# Fitting an antibody Fv to an acyl carrier protein

This site on an acyl carrier protein from Alphaproteobacteria mixes exposed hydrophobic side chains with carboxylates on a largely helical surface. A binder has to cover the nonpolar groups without stripping water from charges it cannot pair. All structures and binding outcomes here come from computation, and none has been measured.

Target sequence: MNDITAEVRDIIVFHLGVPEAKITHDARFKDDLGADSLDLVEIVMTCEERFDLEIPTKAAVTLATVGDVVRYIETRQAEPAAPAKSVAVRRPRLSFG

Starting Fv: VH: QVQLQESGAEVMKPGASVKISCKATGYTFTRYAMEWMKQRPGGGLEYIGEIIIRVGMTYYNEKFKGKATFTADTSSNTAYMQLSSLTSEDSAVYYCARTHQGDMYWGQGTTLTVSS VL: DIELTQSPATLSVTPGDSVSLSCRASQSIYKNLHWYQQKSHEPPRLLIKYASQSASGIPSRFSGSGSGTDFTLSINSVETEDFGMYFCGQKFKGRRTFGGGTKLEIK

In silico complex, binder last:
Amino acid sequence: MNDITAEVRDIIVFHLGVPEAKITHDARFKDDLGADSLDLVEIVMTCEERFDLEIPTKAAVTLATVGDVVRYIETRQAEPAAPAKSVAVRRPRLSFG
Amino acid sequence: QVQLQESGAEVMKPGASVKISCKATGYTFTRYAMEWMKQRPGGGLEYIGEIIIRVGMTYYNEKFKGKATFTADTSSNTAYMQLSSLTSEDSAVYYCARTHQGDMYWGQGTTLTVSS
Amino acid sequence: DIELTQSPATLSVTPGDSVSLSCRASQSIYKNLHWYQQKSHEPPRLLIKYASQSASGIPSRFSGSGSGTDFTLSINSVETEDFGMYFCGQKFKGRRTFGGGTKLEIK
Repeated sequence: MNDITAEVRDIIVFHLGVPEAKITHDARFKDDLGADSLDLVEIVMTCEERFDLEIPTKAAVTLATVGDVVRYIETRQAEPAAPAKSVAVRRPRLSFG
Repeated sequence: QVQLQESGAEVMKPGASVKISCKATGYTFTRYAMEWMKQRPGGGLEYIGEIIIRVGMTYYNEKFKGKATFTADTSSNTAYMQLSSLTSEDSAVYYCARTHQGDMYWGQGTTLTVSS
Repeated sequence: DIELTQSPATLSVTPGDSVSLSCRASQSIYKNLHWYQQKSHEPPRLLIKYASQSASGIPSRFSGSGSGTDFTLSINSVETEDFGMYFCGQKFKGRRTFGGGTKLEIK
């Protein structure tokens, strides 16, 4: 298993404190896992840090299930990326510390 | 290292408003939320709420809606909490705090005394 | 909101004793429970995060256990600098709450 699904589950456990067994691909953050909008923003921000990617607000509002988040990350990591070492700073690089 | 420096102690009259500041250093200010807590004499801690700095989204504990207002200035890496319509019930120590992966970094606290 | 109930309210002990402090959540929070020490006129200091993980620089005599609703902070062989207030706290569903505290005092 690649680590994306496992890492997303860990993030959800940290933020929501739900058992891993409830964190299925079809699980809905709000209806099934008890997340509110603040929880979702914080989960998305943590995913951006963990996976070194951006999730614009417009995209973030479409991520209703755990599987939606995993697929989004998988899609972005499969895309060719512009070199991160350019000095364009329109979205500051986030570090995970 | 992460440091949060709060503004100094305040003595205020009932009915006034006060604005407490929390200056952040040692990390990227816009990456994290800033939380605020109240601690009354006798030791009870209450979560007031938080601001997600990057987008300015706020959440307030129901007890503090209408009492507290959070803002932030990303040019000075400073978060603010304004408390309005002060009463003696607002006398407490107020903390800002930043959380990251279970770690929690606290400001030194701002003592507010509301008296006639 | 998730209520955290700490017990006992006060523990009176002699240095060298081993003690356990209890924190009970009103609903399951998995391991999302943290322990803090607070001495007079200081901000809280994180001791234990996520029920059982020691924070940086915390002496090994402090340990935490539990999950779900029942959590324990253990202090093995209390030292004189350990007297003060102990709080449990959690952040679940974006909302942070704290227990009422346990005062650890010299007998």

Numbering runs sequentially along each chain, with no antibody scheme. Binder residues carry VH or VL, and all others belong to the target.

At the start, VH I52, VH M57 and VH Y59 cover the target patch formed by L38, V41 and M45. VL Y30, VL Y50 and VL F92 lie along the target's V13 to G17 stretch. Salt bridges join VH R54 to target E48 and VL K91 to target E42, although the acidic VH E50 also sits near E42.

## Trial 1

VH Q101L + VH D103T leaves predicted affinity about the same. In CDR-H3, the glutamine only grazes target R50, whereas the leucine rests against T46. VH position 103 has no lasting contact with either side chain. The added packing brings no evident net benefit, and the starting design stays.

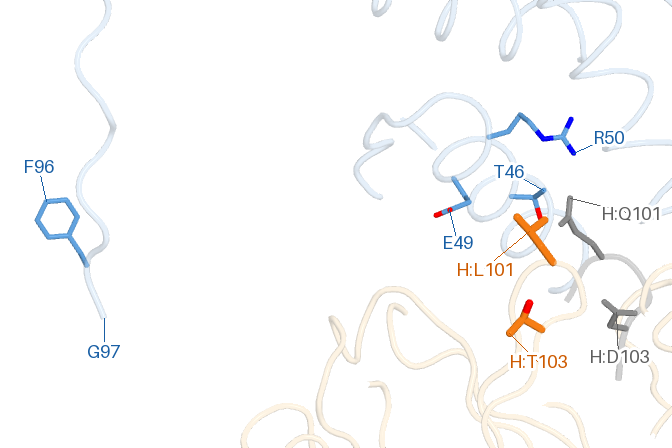
VH Q101L + VH D103T near target T46, E49 and R50, with old side chains in gray, new ones in orange and target residues in blue. Here and below, any dashes link polar atoms that lie close in one sampled model; some don't hold up in repeat predictions, and the text doesn't count them.

## Trial 2

With VH D103T + VH M104L + VL K93G, the modelled interface improves. The CDR-L3 lysine only brushes target H15, L16 and D39, while the glycine makes a main-chain hydrogen bond to the backbone of F14. The pose shifts: VL F92 gains V13 and F14, VL Y50 leaves F14, and VH M57 leaves V41.

Glycine's small size and flexibility may let the backbones meet. The edited VH residues make no lasting target contact, but could contribute indirectly. All three edits are carried forward.

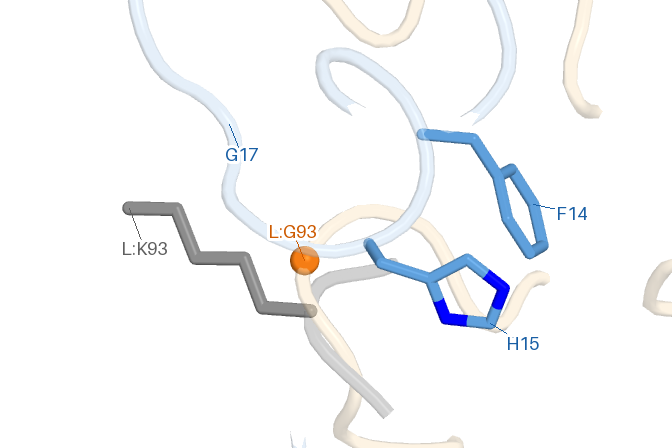
VL K93G near target F14, H15 and G17, with the old binder laid onto the new pose.

## Trial 3

Predicted affinity falls sharply with VH I52M + VH T99V. In the best design so far, VH I52 of CDR-H2 nestles among target L38, V41, E42 and M45, while VH T99 has no stable contact. The variant cannot be placed reliably, so its contacts are unknown. A flexible methionine may fit that patch less well than a branched isoleucine.

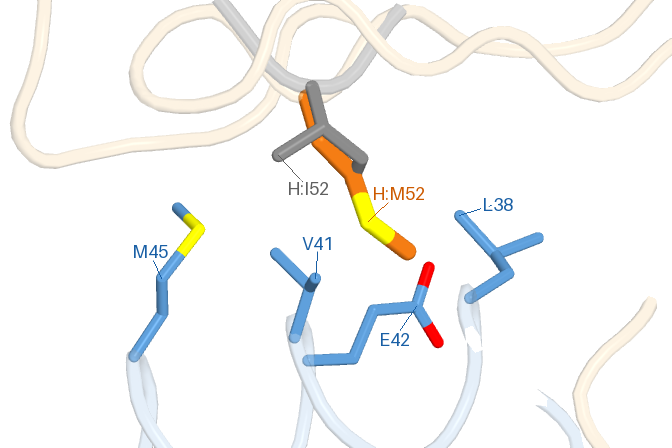
VH I52M laid onto the earlier pose, beside target L38, V41, E42 and M45.

## Trial 4

VL Y50E + VL K91L is strongly disfavored by the calculation, which finds no dependable pose. Leucine cannot keep the salt bridge from VL K91 to target E42. VL Y50 no longer has a steady contact, but glutamate there adds negative charge to a binder facing an acidic site. Both edits plausibly worsen the charge match.

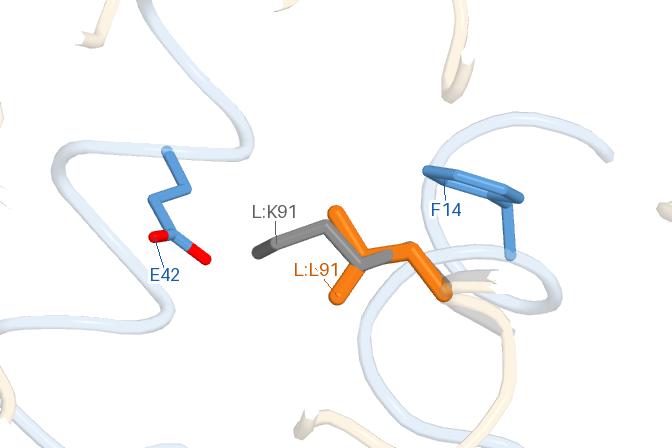
VL K91L laid onto the earlier pose, beside target F14 and E42.

## Trial 5

With VH R31N + VL Y50R + VL G93S, the modelled interface deteriorates severely, leaving no clear binding mode. VH R31 sits near target R91, so replacing it might have eased repulsion. However, serine adds a side chain where VL G93 bonds to the F14 backbone, and arginine brings a new charge to CDR-L2. The effects cannot be separated.

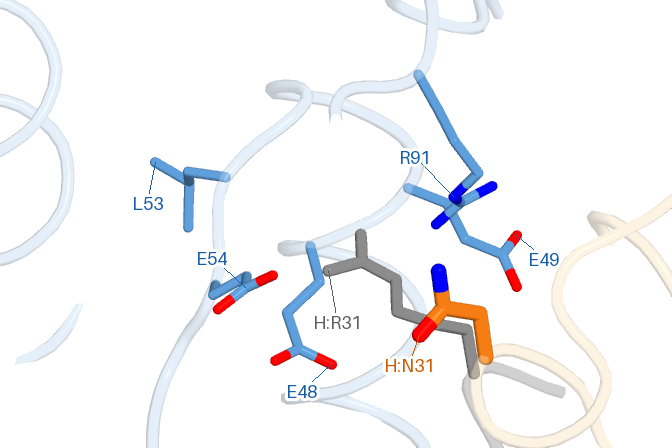
VH R31N laid onto the earlier pose, near target E48, E49 and R91.

## Trial 6

VH R31G + VH G102A + VL F92L greatly lowers predicted affinity, and the variant's placement is uncertain. It loses the ring of VL F92, which covers target V13, F14 and G17, and gains a methyl group where VH G102 skims F14. Either change could disturb packing, while glycine in place of VH R31 could loosen CDR-H1.

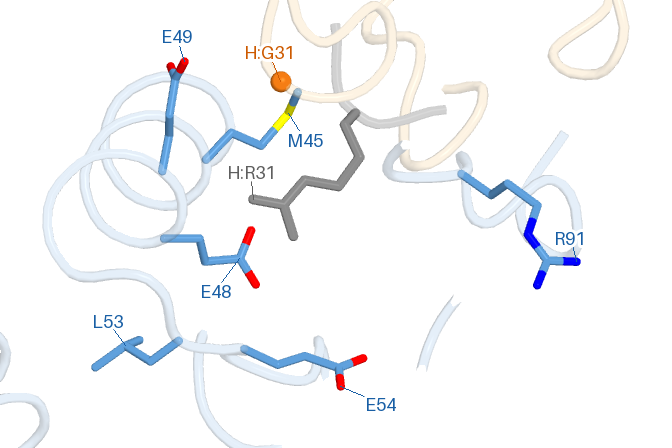
VH R31G with target M45, E48, E49 and R91.

## Trial 7

The calculation favors VH I53V + VH Q101L. In the current pose, VH Q101 leans on target L94; leucine keeps that contact and reaches F14 and T46 as well. VH H100 gains packing against E49. Meanwhile, VH R54 loses a hydrogen bond to the target I55 backbone, and VL K91 loses its salt bridge to E42.

The same leucine brings no net gain in trial 1, where it does not reach F14, so its value may depend on meeting that ring. VH position 53 has no stable contact before or after, though an indirect effect is possible. Both edits are kept.

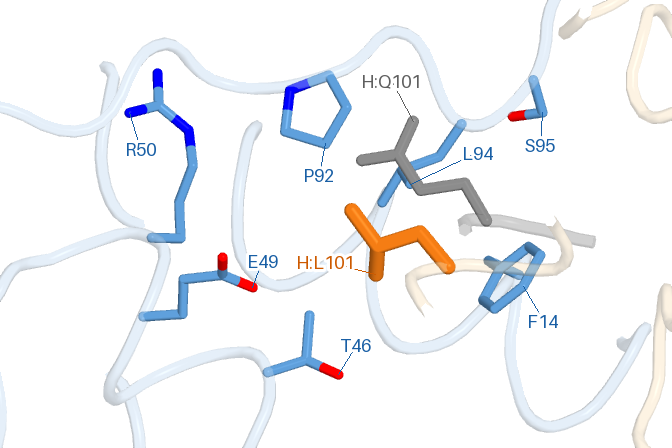
VH Q101L among target F14, T46, E49 and L94.

## Trial 8

VH Y32E makes predicted affinity fall steeply. The CDR-H1 tyrosine lies against target E49 and hydrogen-bonds to it. Glutamate does neither, and only grazes M45 in a shifted pose. Lost packing and repulsion between carboxylates are the likely reasons this single edit costs so much.

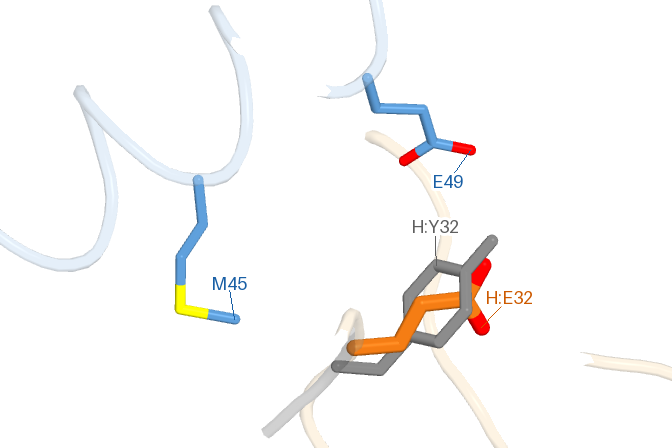
VH Y32E with target M45 and E49.

## Trial 9

The modelled interface improves with VL N32W. The CDR-L1 asparagine already touches target F14, and the broad indole spans both F14 and D10, probably burying more nonpolar surface. VL K91 now lies against F14 and regains its salt bridge to E42, while VH R31 pairs with target D52. The gain belongs to this edit alone, and it joins the best design so far.

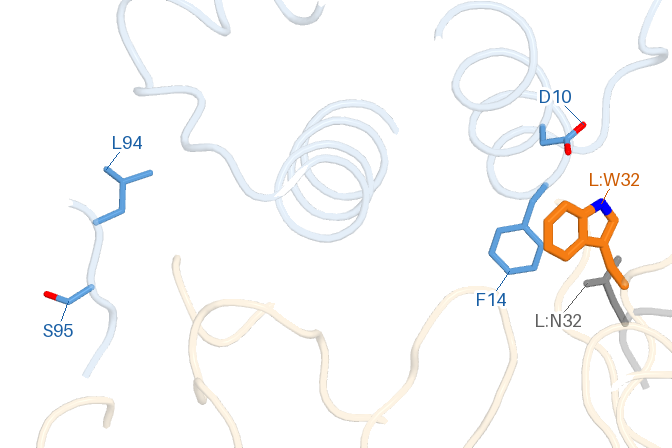
VL N32W beside target D10 and F14.

## Trial 10

VH T99L + VL W32N + VL F92Y is heavily disfavored in the calculation. The pose moves, and the restored asparagine hydrogen-bonds to the target G17 backbone instead of covering D10 and F14. VL Y92 lies on L16 and G17, giving up the phenylalanine's hold on V13 and F14. VH L99 gains only a glancing contact with E42, and VH R31 loses D52. Uncovering F14 is a plausible part of the cost.

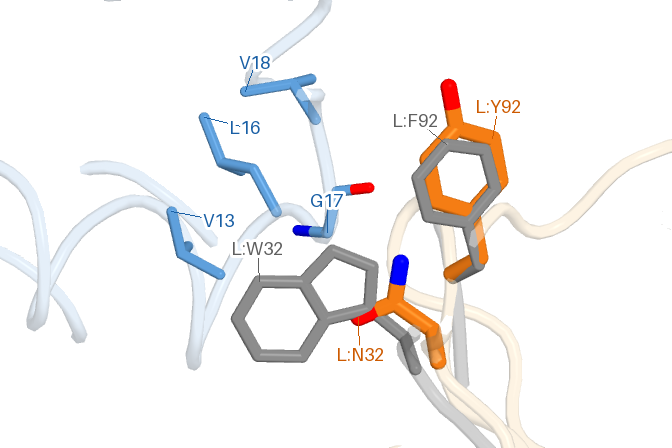
VL F92Y + VL W32N near target V13, L16 and G17, with the old binder laid onto the new pose.

## Trial 11

Predicted affinity drops a long way with VH R54I + VL G94Y, and no reliable pose emerges. Isoleucine cannot replace the salt bridge between VH R54 and target E48. Tyrosine adds bulk where VL G94 lightly meets F14 and H15, and may reshape CDR-L3. Either edit could be responsible.

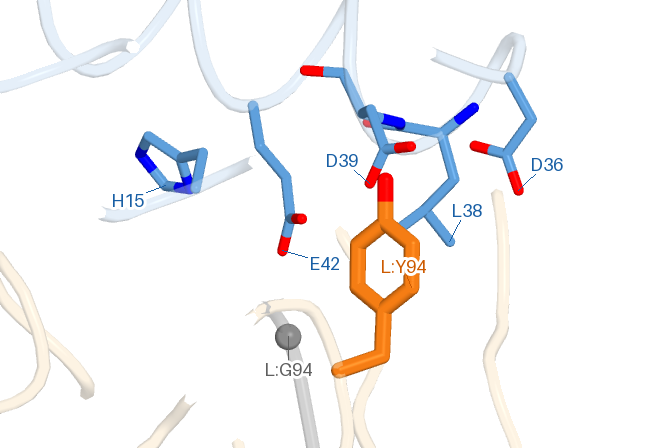
VL G94Y laid onto the earlier pose, near target H15, L38 and D39.

## Trial 12

With VH G102E + VL G94L, the modelled interface deteriorates markedly. Both glycines only skim the target, and their replacements add contacts: VH E102 meets F14 and pairs with R50, while VL L94 reaches L38. But the pose shifts, VH L101 trades F14 and T46 for E49 and R50, and VH R31 loses D52. The new contacts appear to displace more useful ones.

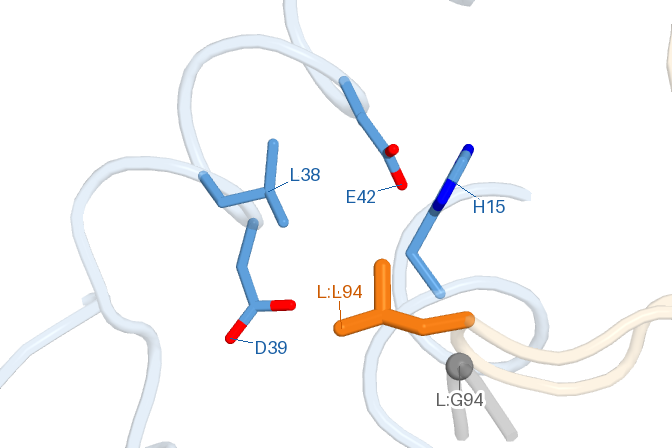
VL G94L with target H15, L38, D39 and E42.

## Trial 13

The calculation strongly disfavors VH A33K + VL Y30A + VL G93S. Lysine forms a salt bridge to target E42 where alanine only brushed M45, and VL S93 keeps the backbone bond to F14. Removing the VL Y30 ring, however, gives up V13 and E20. VH L101 also leaves F14, VH I52 leaves E42 and VH M57 leaves S37. The new charge pair seems not to repay the lost packing.

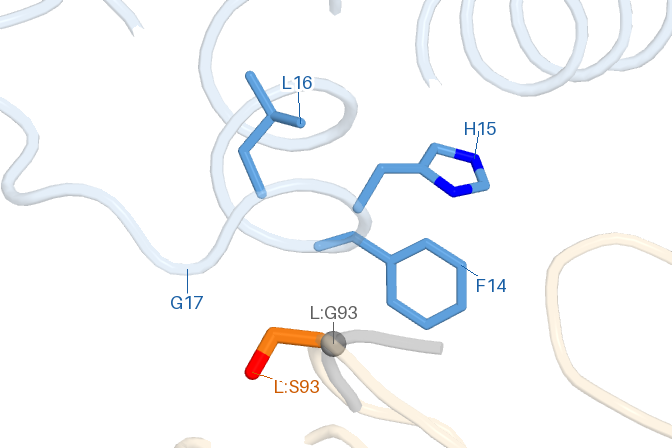
VL G93S near target F14 to G17, with the old binder laid onto the new pose.

## Trial 14

Predicted affinity falls with VH Y32F + VH I52M. Phenylalanine still rests on target E49, and methionine meets L38, V41, E42 and M45 just as isoleucine does. The contacts do not explain the loss, though the missing hydroxyl or methionine's greater flexibility may matter.

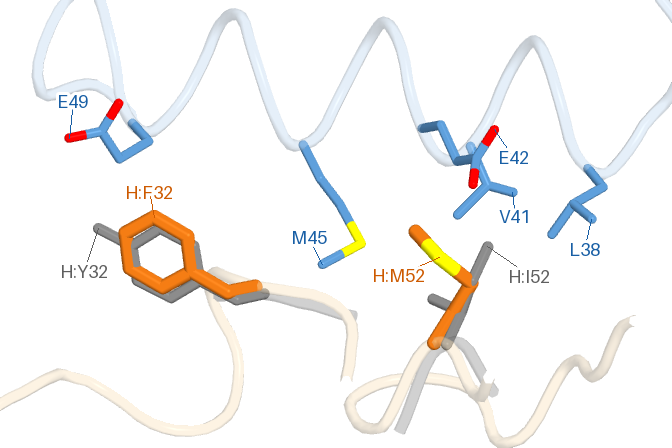
VH I52M + VH Y32F with target L38, V41, E42, M45 and E49.

## Trial 15

VH M57Q + VL G94R brings a large fall in predicted affinity. Arginine replaces the glycine's faint contacts with salt bridges to target D36 and D39 and packing against L38. The polar glutamine keeps L38 but loses the methionine's contacts with S37 and V41. Poorer nonpolar coverage, or loss of glycine's backbone freedom, may outweigh the added charge pairing.

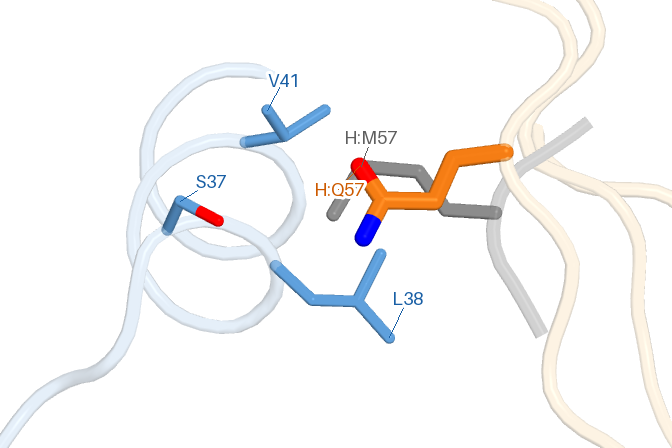
VH M57Q beside target S37, L38 and V41.

## Trial 16

The modelled interface deteriorates greatly with VH A33S + VL F92Y + VL G94S. VH S33 grazes target M45 much as alanine does. VL Y92 retains G17 but loses V13 and F14, VL S94 has no lasting contact, and VL K91 loses its salt bridge to E42. The losses cluster in CDR-L3, suggesting that this loop is sensitive even to small polar additions.

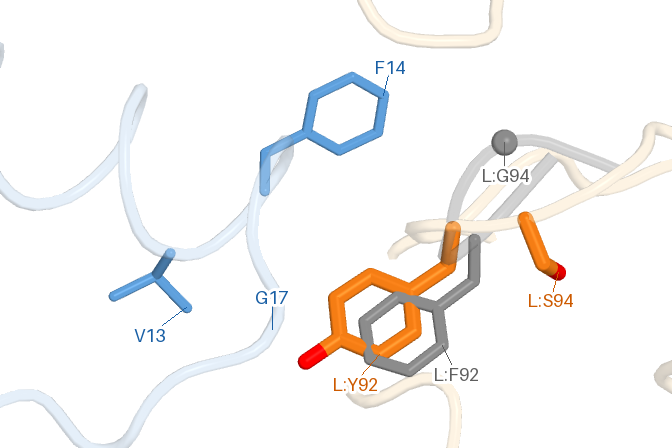
VL F92Y + VL G94S near target V13, F14 and G17, with the old binder laid onto the new pose.

## Trial 17

VH L101F + VL G94A is strongly disfavored by the calculation. Phenylalanine keeps target F14 and T46 and adds I11, while alanine loses only the glycine's light touch on F14 and H15. These contacts do not account for so large a drop. The ring may crowd the site, or the methyl group may strain CDR-L3.

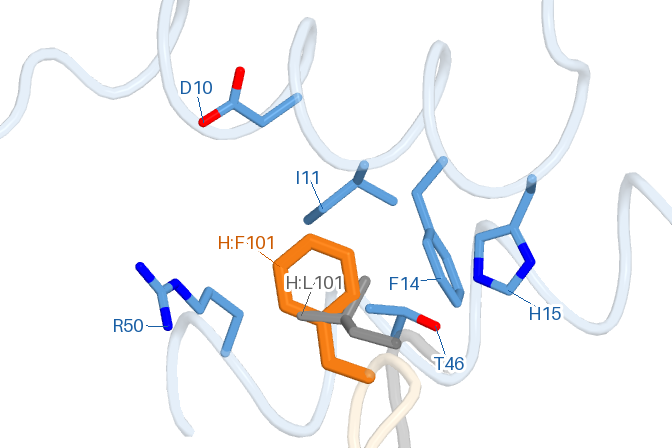
VH L101F among target I11, F14 and T46.

## Trial 18

With VL W32N + VL F92Y, predicted affinity falls sharply. Asparagine keeps target F14 but not D10, and tyrosine retains V13, F14 and G17. The other gains of trial 9 vanish: VH R31 loses D52, and VL K91 loses F14 and E42. Removing the tryptophan probably explains part of the fall, and the tyrosine's hydroxyl may add a penalty on this nonpolar patch.

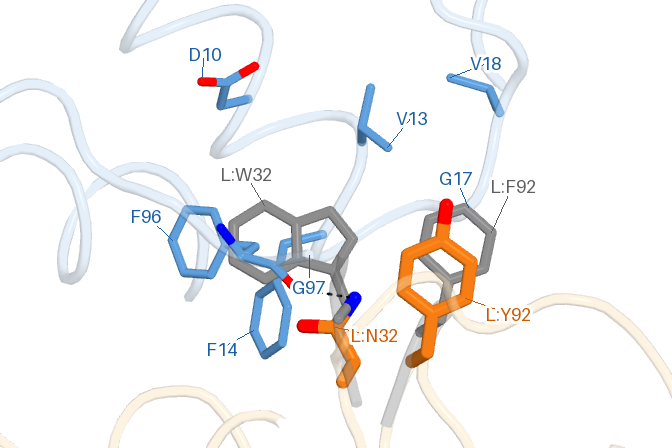
VL F92Y + VL W32N with target D10, V13, F14 and G17.

## The resulting design

The design from trial 9 is the best overall, with predicted affinity far above that of the start and a confidently modelled interface. It carries VH I53V + VH Q101L + VH D103T + VH M104L + VL N32W + VL K93G.

Final Fv: VH: QVQLQESGAEVMKPGASVKISCKATGYTFTRYAMEWMKQRPGGGLEYIGEIIVRVGMTYYNEKFKGKATFTADTSSNTAYMQLSSLTSEDSAVYYCARTHLGTLYWGQGTTLTVSS VL: DIELTQSPATLSVTPGDSVSLSCRASQSIYKWLHWYQQKSHEPPRLLIKYASQSASGIPSRFSGSGSGTDFTLSINSVETEDFGMYFCGQKFGGRRTFGGGTKLEIK

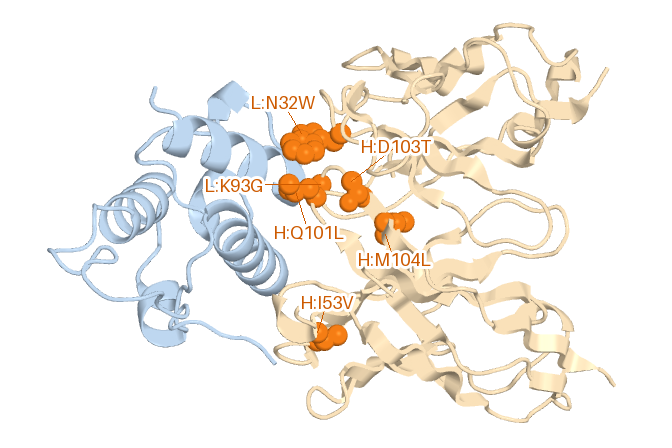
The whole final complex, with the target in pale blue, the binder in pale orange and side chains that differ from the start as orange spheres.

## What this target wants from a binder

The predictions favor nonpolar packing around target F14, supplied by tryptophan at VL 32, phenylalanine at VL 92 and leucine at VH 101, with VL Y30 covering nearby V13. Glycine at VL 93 accompanies a backbone hydrogen bond to F14. On the L38, V41 and M45 patch, the favored arrangement has the branched VH I52 alongside VH M57 and VH Y59.

The target's acids are met by basic residues in the favored model: VL K91 at E42, VH R54 at E48 and VH R31 at D52. VH Y32 and VH H100 cover target E49.

The predictions argue most directly against an acid at VH 32. They also disfavor every variant that replaces VL F92, VL G93, VL G94, VH I52 or VH G102, although those edits always come with others. Keeping these loop glycines and the existing packing is the better-supported choice, since an extra salt bridge does not raise predicted affinity in the variants that give up packing elsewhere.